# Mutating a minibinder against *Tilletia laevis* ribonuclease H

The target is ribonuclease H from *Tilletia laevis*, or possibly a single domain of it. Its binding site spans helices, a short stretch of strand and neighbouring loops, with hydrophobic side chains lying among charged ones.

Target sequence: MKAEVGESKEEAIETHRTALLDSFEDTVHVYTDGSGIDGRYGAATYAANGYLVEGGYDGVKIPLGTKSTVYRAETTALHYTLATMPAEQKAHVWSDSQALLHAINSGPASDYMVRAIQDRWEELGDKVRISWIPGHMGVIGNEAVDEEAKEAARMPCDEELQEAASLKLAAARSM

Starting binder, a helical protein of 74 residues: MKKKLTKEELKKEYDEFLKTYPAKEAFEKFKKRHPEELEEIVKKLEEALKPKNEKQWKFALELLYLYAERKIEQ

Co-folded model of the target and the binder:
Amino acid sequence: MKAEVGESKEEAIETHRTALLDSFEDTVHVYTDGSGIDGRYGAATYAANGYLVEGGYDGVKIPLGTKSTVYRAETTALHYTLATMPAEQKAHVWSDSQALLHAINSGPASDYMVRAIQDRWEELGDKVRISWIPGHMGVIGNEAVDEEAKEAARMPCDEELQEAASLKLAAARSM
Amino acid sequence: MKKKLTKEELKKEYDEFLKTYPAKEAFEKFKKRHPEELEEIVKKLEEALKPKNEKQWKFALELLYLYAERKIEQ
Repeated sequence: MKAEVGESKEEAIETHRTALLDSFEDTVHVYTDGSGIDGRYGAATYAANGYLVEGGYDGVKIPLGTKSTVYRAETTALHYTLATMPAEQKAHVWSDSQALLHAINSGPASDYMVRAIQDRWEELGDKVRISWIPGHMGVIGNEAVDEEAKEAARMPCDEELQEAASLKLAAARSM
Repeated sequence: MKKKLTKEELKKEYDEFLKTYPAKEAFEKFKKRHPEELEEIVKKLEEALKPKNEKQWKFALELLYLYAERKIEQ
């Protein structure tokens, strides 16, 4: 399985429109994004109907604190989406990070979070698609998740608990 | 900020949103040419997306306008 990365912004936008129109009845469309503001980072997801809380498309916001990057935040949003995806859910996941999608496509990753994405996606199978969508082009869903990621970057994050847990996990796994 | 709007206020805000939507011309043509299909696609969108707030309605409306645009161009 490979993530779809269009050759141009126009092609990717048309692919997105076609995919939405052809599959909105049986496929959950999930948009993912990461952002950095004043040295703080946040990840977000935004999903249609039936994937998130009942009541609609409210985004999921994940504050990451100061020990991250925009790329890591984007990676976290995509990983969270796949990790929380119900096993039988037909879904189409959208990211504006070409770098992340190329990393996912480049064979078994050495980056542990990209590898976790690859492993989980293989487990979910071809009922889940992952595609690129250009940022800041007025794309439905992508603008909403961009706002959510910026809000997540400003939210409080308990970095001491996260770091301690990460260090314990790394020690156990000889990372 | 998320005050419950009166029915009249909600309709007014909704009408203003429709005026600014980029694909308005294609939608008007679609509505005129395919009124039965319009009812069908609106029902499908409401059932699939279940919109209940402004953001959710905006997503549903943008998808409706994309549908209309594709139909007119074909």

At the start, helices 3 and 4 of the binder cover target Leu20, Leu21 and Phe24, and helix 4 also reaches target Tyr46 and Ile140. All structures and binding effects described here are computed and await experimental testing. Each design is made from, and compared with, the best one so far, called the incumbent.

## The surface around target Tyr46 and Phe24

Leu49→Phe + Lys55→Tyr + Phe59→Ser, placed in the starting binder, seems highly favourable to predicted binding. Binder Lys55 lay against target Tyr46 and paired with Glu148. The tyrosine gives up that salt bridge but rests against target Tyr46, Ala144 and Glu147, and its backbone hydrogen-bonds to Tyr46. Ser59 trades the phenylalanine's contacts with target Leu20 and Ile140 for a hydrogen bond to Tyr46, while Phe49, in a binder loop, meets target Phe24, Ala48 and Asn49 more fully than leucine did.

The binder shifts, and its Arg70 parts from target Asp22. A better fit around Tyr46 may explain the gain, although no mutation is tested alone. All three are carried forward.

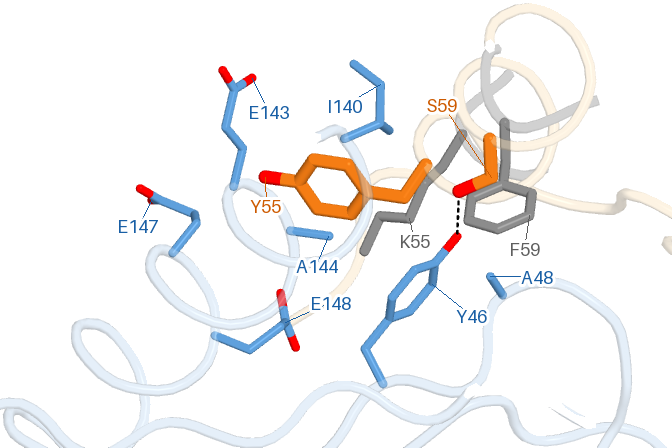
Lys55→Tyr and Phe59→Ser near target Tyr46, Ile140 and Ala144, with old side chains in gray, new ones in orange and target residues in blue. Dashes in these pictures mark polar contacts in a single prediction; the text counts only contacts that most of the models share.

The next design models Lys44→Leu + Phe49→Tyr + Leu63→Gly, which appears to impair predicted binding severely. In the incumbent, all three positions touch target Phe24, and Leu63 on helix 4 also covers target Leu20 and Leu21. The variant cannot be placed reliably. Glycine is a plausible cause, since it removes a hydrophobic side chain and tends to destabilise helices.

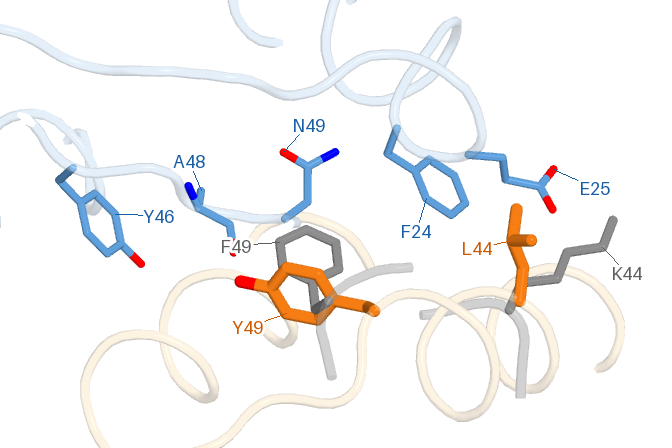
Phe49→Tyr and Lys44→Leu, overlaid on the incumbent's pose, near target Phe24, Glu25 and Asn49.

Ala48→Pro + Lys52→Ala + Lys58→Asn yields a binder expected to grip far less firmly than the incumbent. The original residues contact target Phe24, Tyr51 and Ile140, respectively, and no dependable arrangement emerges for their replacements. Proline lacks the backbone amide hydrogen used in helical bonding, so it may distort the end of helix 3 beside target Phe24.

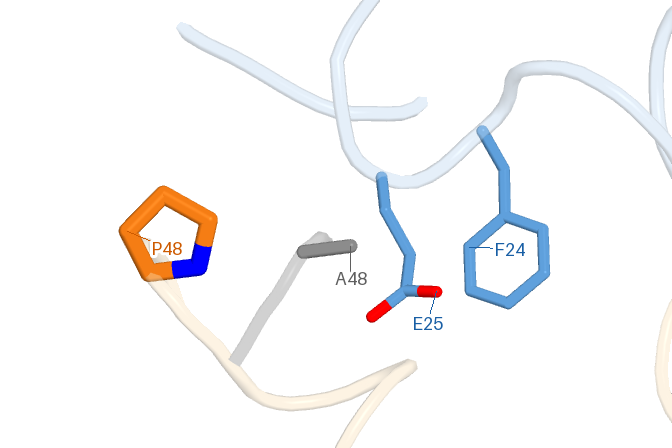
Ala48→Pro, overlaid on the incumbent's pose, beside target Phe24 and Glu25.

## Target Ile140 and the binder loop before helix 4

Phe17→His + Lys58→Asn + Glu62→Met probably leaves the binder much less tightly bound, according to the prediction. Phe17 on helix 1 and both helix 4 residues originally lie against target Ile140, and Glu62 hydrogen-bonds to its backbone. Methionine is a poor substitute for a carboxylate in such a bond, although the variant's position is too uncertain to confirm this explanation.

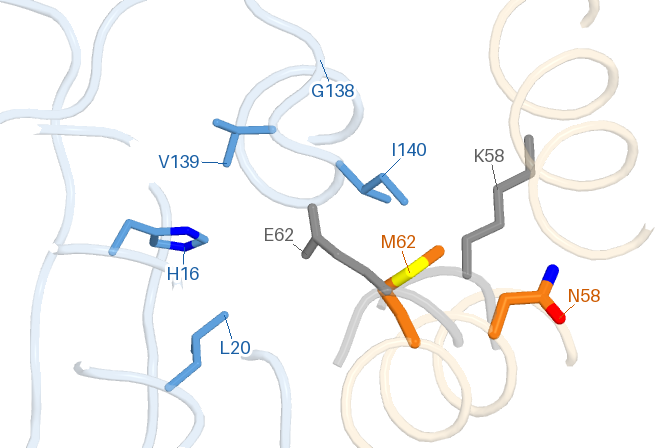
Glu62→Met and Lys58→Asn near target Gly138, Val139 and Ile140.

Computationally, the binder carrying Met1→Phe + Phe49→Ile + Leu66→Ile binds comparably to the incumbent, which is retained. Ile66 on helix 4 preserves the leucine's contacts with target Arg17 and Leu21, and the binder's first residue contributes little in either form. Ile49 keeps target Asn49 but loses Phe24 and Ala48, suggesting that an aromatic ring is dispensable here.

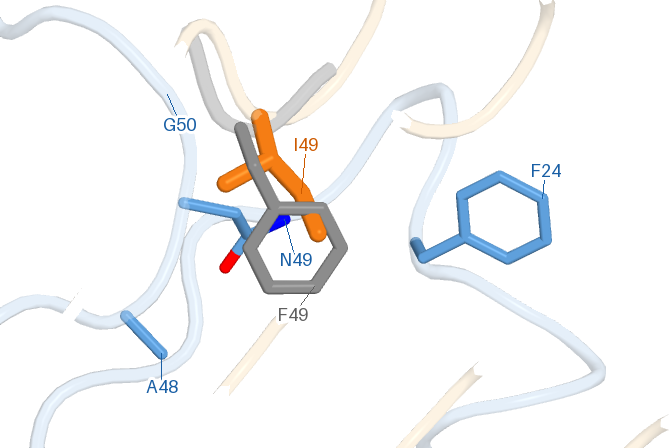
Phe49→Ile beside target Phe24, Ala48 and Asn49.

Placed in the incumbent, Phe17→Met + Phe49→Met + Arg70→Ala seems inconsequential for predicted binding and is not kept. Met17 still touches target Ile140, and Met49 retains target Ala48. Ala70 on helix 4 loses the arginine's salt bridge to target Glu14 and most of its contact with Leu21. A new bridge between binder Glu73 and target Arg17 may compensate.

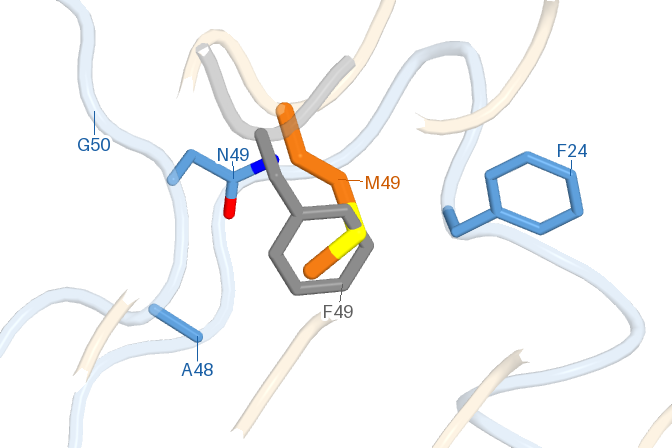
Phe49→Met beside target Phe24, Ala48 and Asn49.

When Lys2→Ala + Gln56→Lys + Glu62→Gln is modelled, it appears to weaken binding greatly. No trustworthy complex results. In the incumbent, Lys2 pairs with target Asp58, while Gln56 on helix 4 sits against target Tyr46 and Asp58 and bonds to Tyr46 through its backbone. The lost charge pair, a poorly fitting lysine or an altered bond from position 62 to target Ile140 could each contribute.

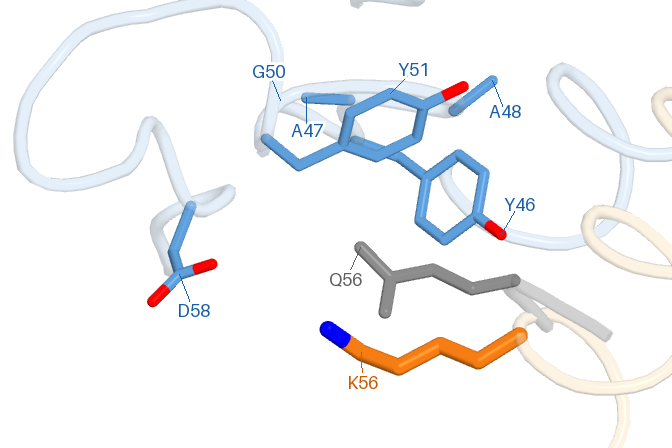
Gln56→Lys among target Tyr46, Ala47 and Asp58.

Lys52→Ala + Glu62→Tyr + Glu69→Arg gives a binder predicted to hold the target far less firmly. Its placement is unresolved, so only the old contacts offer clues. Lys52 touches target Tyr51, and Glu69 on helix 4 grazes target Arg17, which an arginine might repel. A bulky tyrosine may also be unable to reproduce the bond from Glu62 to the backbone of target Ile140.

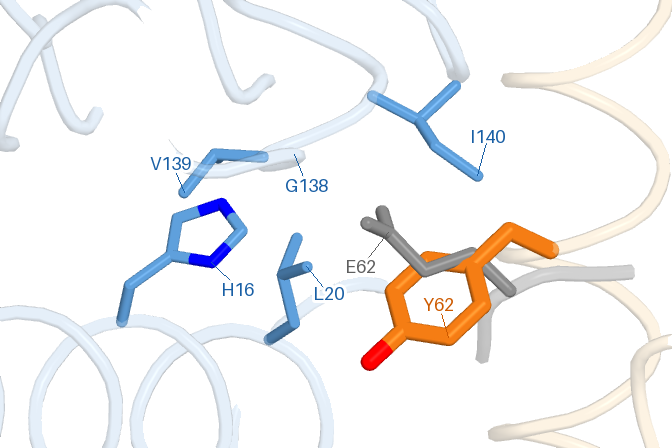
Glu62→Tyr near target His16, Leu20 and Ile140.

Met1→Asp + Lys52→Phe + Tyr55→Trp probably leaves modelled binding about as tight, and the incumbent stays. Trp55 preserves the tyrosine's contacts, including the backbone bond to target Tyr46, and extends to target Ile140 and Glu143. Neither Asp1 nor Phe52 engages the target steadily. The lost contact between binder Lys52 and target Tyr51 is therefore likely either minor or offset by the larger ring.

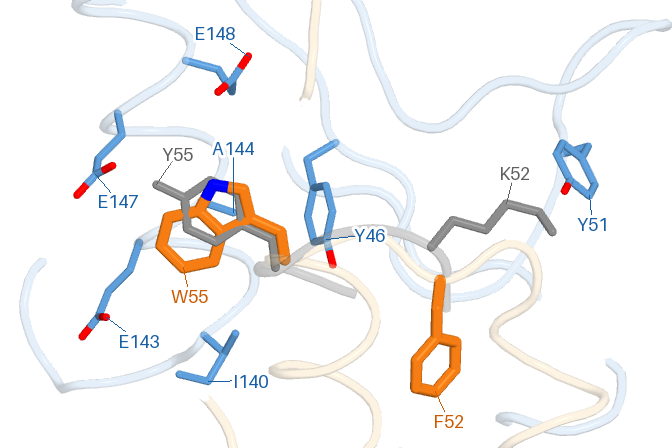
Tyr55→Trp and Lys52→Phe near target Tyr46, Tyr51 and Ala144.

In the computation, the binder with Phe49→Ile + Lys52→Asn + Glu62→Gln compares very unfavourably with the incumbent. It shifts, and both mutated loop residues disengage. Gln62 still touches target Ile140 but no longer bonds to its backbone. Since Ile49 and another replacement of Lys52 were tolerated earlier, suspicion falls on position 62, where a neutral amide is a weaker hydrogen-bond acceptor than a carboxylate.

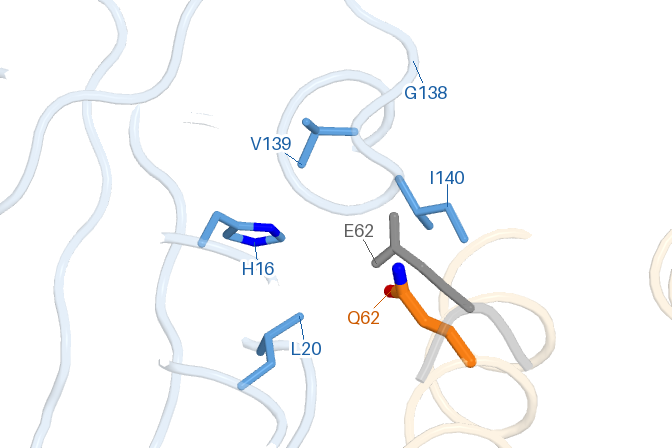
Glu62→Gln beside target Gly138, Val139 and Ile140.

Asn53→Arg + Gln56→Lys + Glu62→Val seems strongly unfavourable to predicted binding. The model finds no convincing position for this binder. In the incumbent, loop residue Asn53 hydrogen-bonds to target Asp58, and Gln56 lies nearby. Longer cationic side chains may fit poorly there despite their complementary charge, and a valine side chain cannot hydrogen-bond to target Ile140.

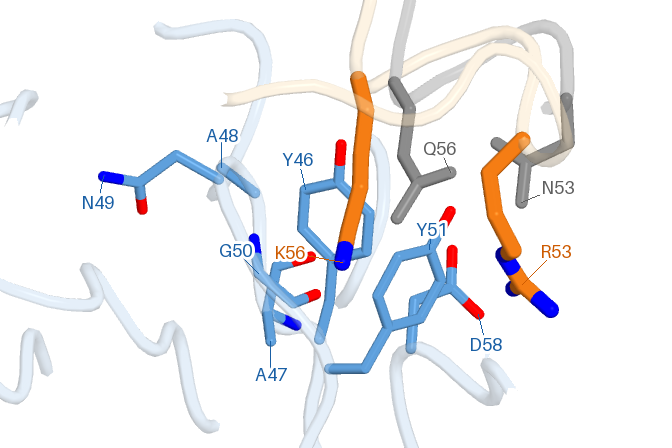
Gln56→Lys and Asn53→Arg, overlaid on the incumbent's pose, near target Tyr46, Tyr51 and Asp58.

## Helix 3 and target Glu25

The design modelled here is Leu45→Asn + Ala48→Arg + Tyr67→Leu, and it appears to enhance binding greatly. On helix 3, Leu45 and Ala48 both rested on target Phe24. Asn45 instead lies against target Glu25 and hydrogen-bonds to it, while Arg48 only brushes target Glu25, Tyr51 and Leu52. Leu67 on helix 4 keeps the tyrosine's contact with target Leu21.

Elsewhere, binder Leu18 reaches target Ile140, and Lys52 replaces Lys2 as the salt-bridge partner of target Asp58. A polar side chain may suit this acidic edge better than leucine does, but the credit belongs to the set, which is carried forward in the new incumbent.

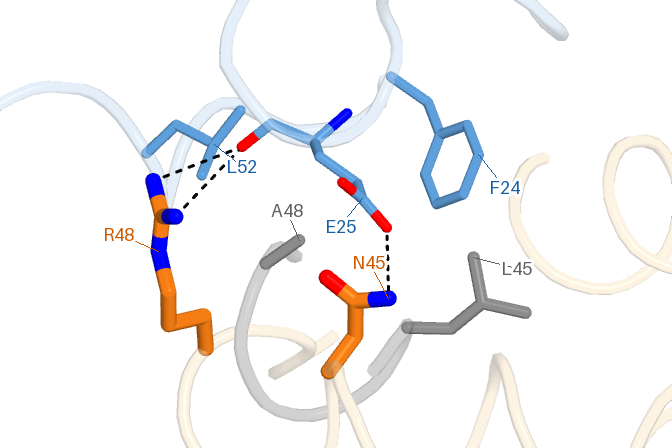
Ala48→Arg and Leu45→Asn near target Phe24, Glu25 and Leu52, with the previous binder overlaid on the new pose.

## The ends of helix 4

Glu28→Lys + Tyr55→Lys + Glu73→Asn produces a much weaker predicted grip than the incumbent's. Position 28, on helix 2, has no lasting target contact in either form. Lys55 lies along target Glu143, Ala144 and Glu147 but loses Tyr46, and Asn73 forfeits the salt bridge to target Arg17. The binder shifts, separating its Asn45 from target Glu25, so the cost may be spread across the interface.

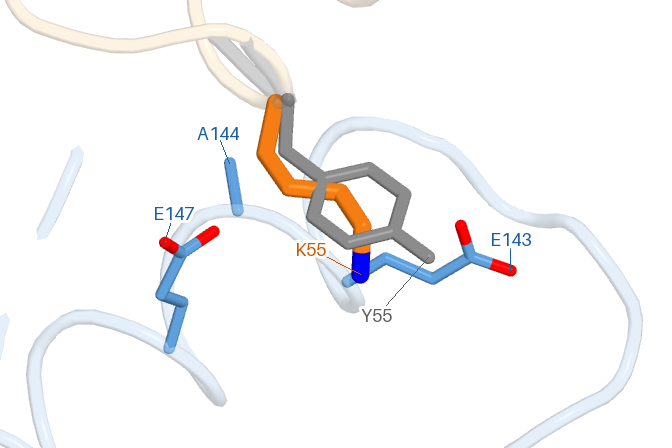
Tyr55→Lys beside target Glu143, Ala144 and Glu147, with the incumbent overlaid on the new pose.

Phe49→His + Lys52→Arg + Tyr55→Phe is expected to leave the binder far less tightly bound. His49 gains hydrogen bonds to target Asp58 and the Tyr57 backbone, where phenylalanine only grazed Tyr51, and Arg52 keeps the Asp58 salt bridge. However, the binder moves, Phe55 leaves target Tyr46, and Asn45 leaves target Glu25. Either the missing hydroxyl or the new loop bonds could drive this movement, so added contacts need not mean an improvement.

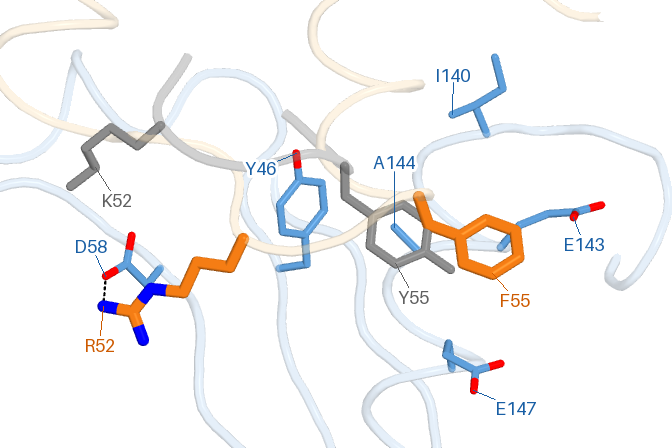
Tyr55→Phe and Lys52→Arg near target Tyr46, Asp58 and Ala144.

Computationally, the binder carrying Pro51→Asn + Gln56→Asn + Glu69→Lys binds much worse than the incumbent. No reliable complex is obtained. In the incumbent, loop residue Pro51 rests on target Tyr51, Gln56 bonds to the backbone of target Ala47, and Glu69 pairs with target Arg17. The mutations may loosen the loop, leave the shorter amide out of reach and bring like charges together.

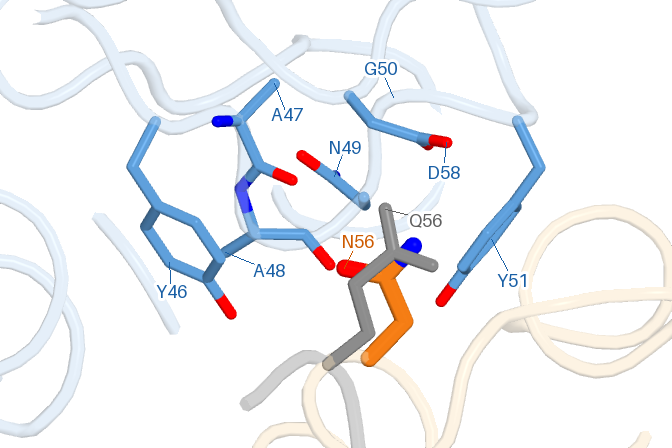
Gln56→Asn, overlaid on the incumbent's pose, near target Tyr46, Ala47 and Asp58.

## The interface as a whole

The best design combines Leu45→Asn + Ala48→Arg + Leu49→Phe + Lys55→Tyr + Phe59→Ser + Tyr67→Leu. It is predicted to bind far better than the starting binder, and its interface is modelled with confidence.

Final sequence: MKKKLTKEELKKEYDEFLKTYPAKEAFEKFKKRHPEELEEIVKKNEERFKPKNEYQWKSALELLYLLAERKIEQ

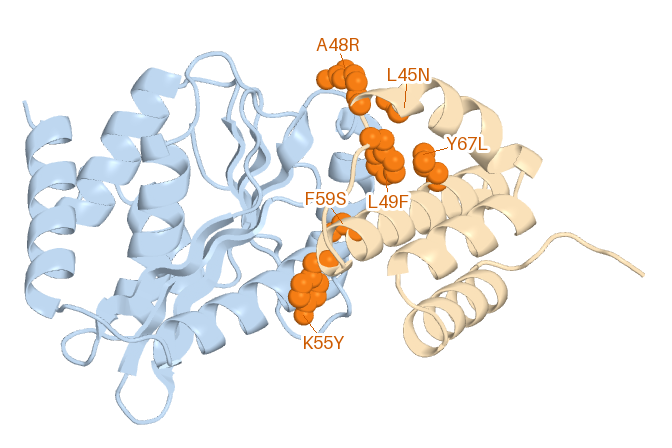
The final complex, with the target in pale blue, the binder in pale orange and side chains that differ from the start as orange spheres.

The predictions favour an interface carried mainly by helix 4. Leucines at binder positions 63, 66 and 67, helped by Ile41, cover the hydrophobic patch of target Leu20, Leu21 and Phe24. Around target Tyr46, the preferred residues are a large aromatic with a polar group at 55 (tyrosine, with tryptophan tolerated), glutamine at 56 and a small hydrogen-bonding serine at 59. Glutamate at 62 engages the backbone of target Ile140, and every design replacing it fares much worse, although each also carries other mutations.

At the edges, the predictions favour complementary polar residues: binder Lys44 and Asn45 for target Glu25, Lys52 for target Asp58, and Glu69 and Glu73 for target Arg17. Binder position 1 appears permissive, and position 49 accepts several hydrophobic side chains. With the caveat that no mutation is tested alone, the changes to avoid are replacement of Glu62 or Gln56, lysine or phenylalanine at 55, a positive charge at 69, and proline or glycine in the contacting helices.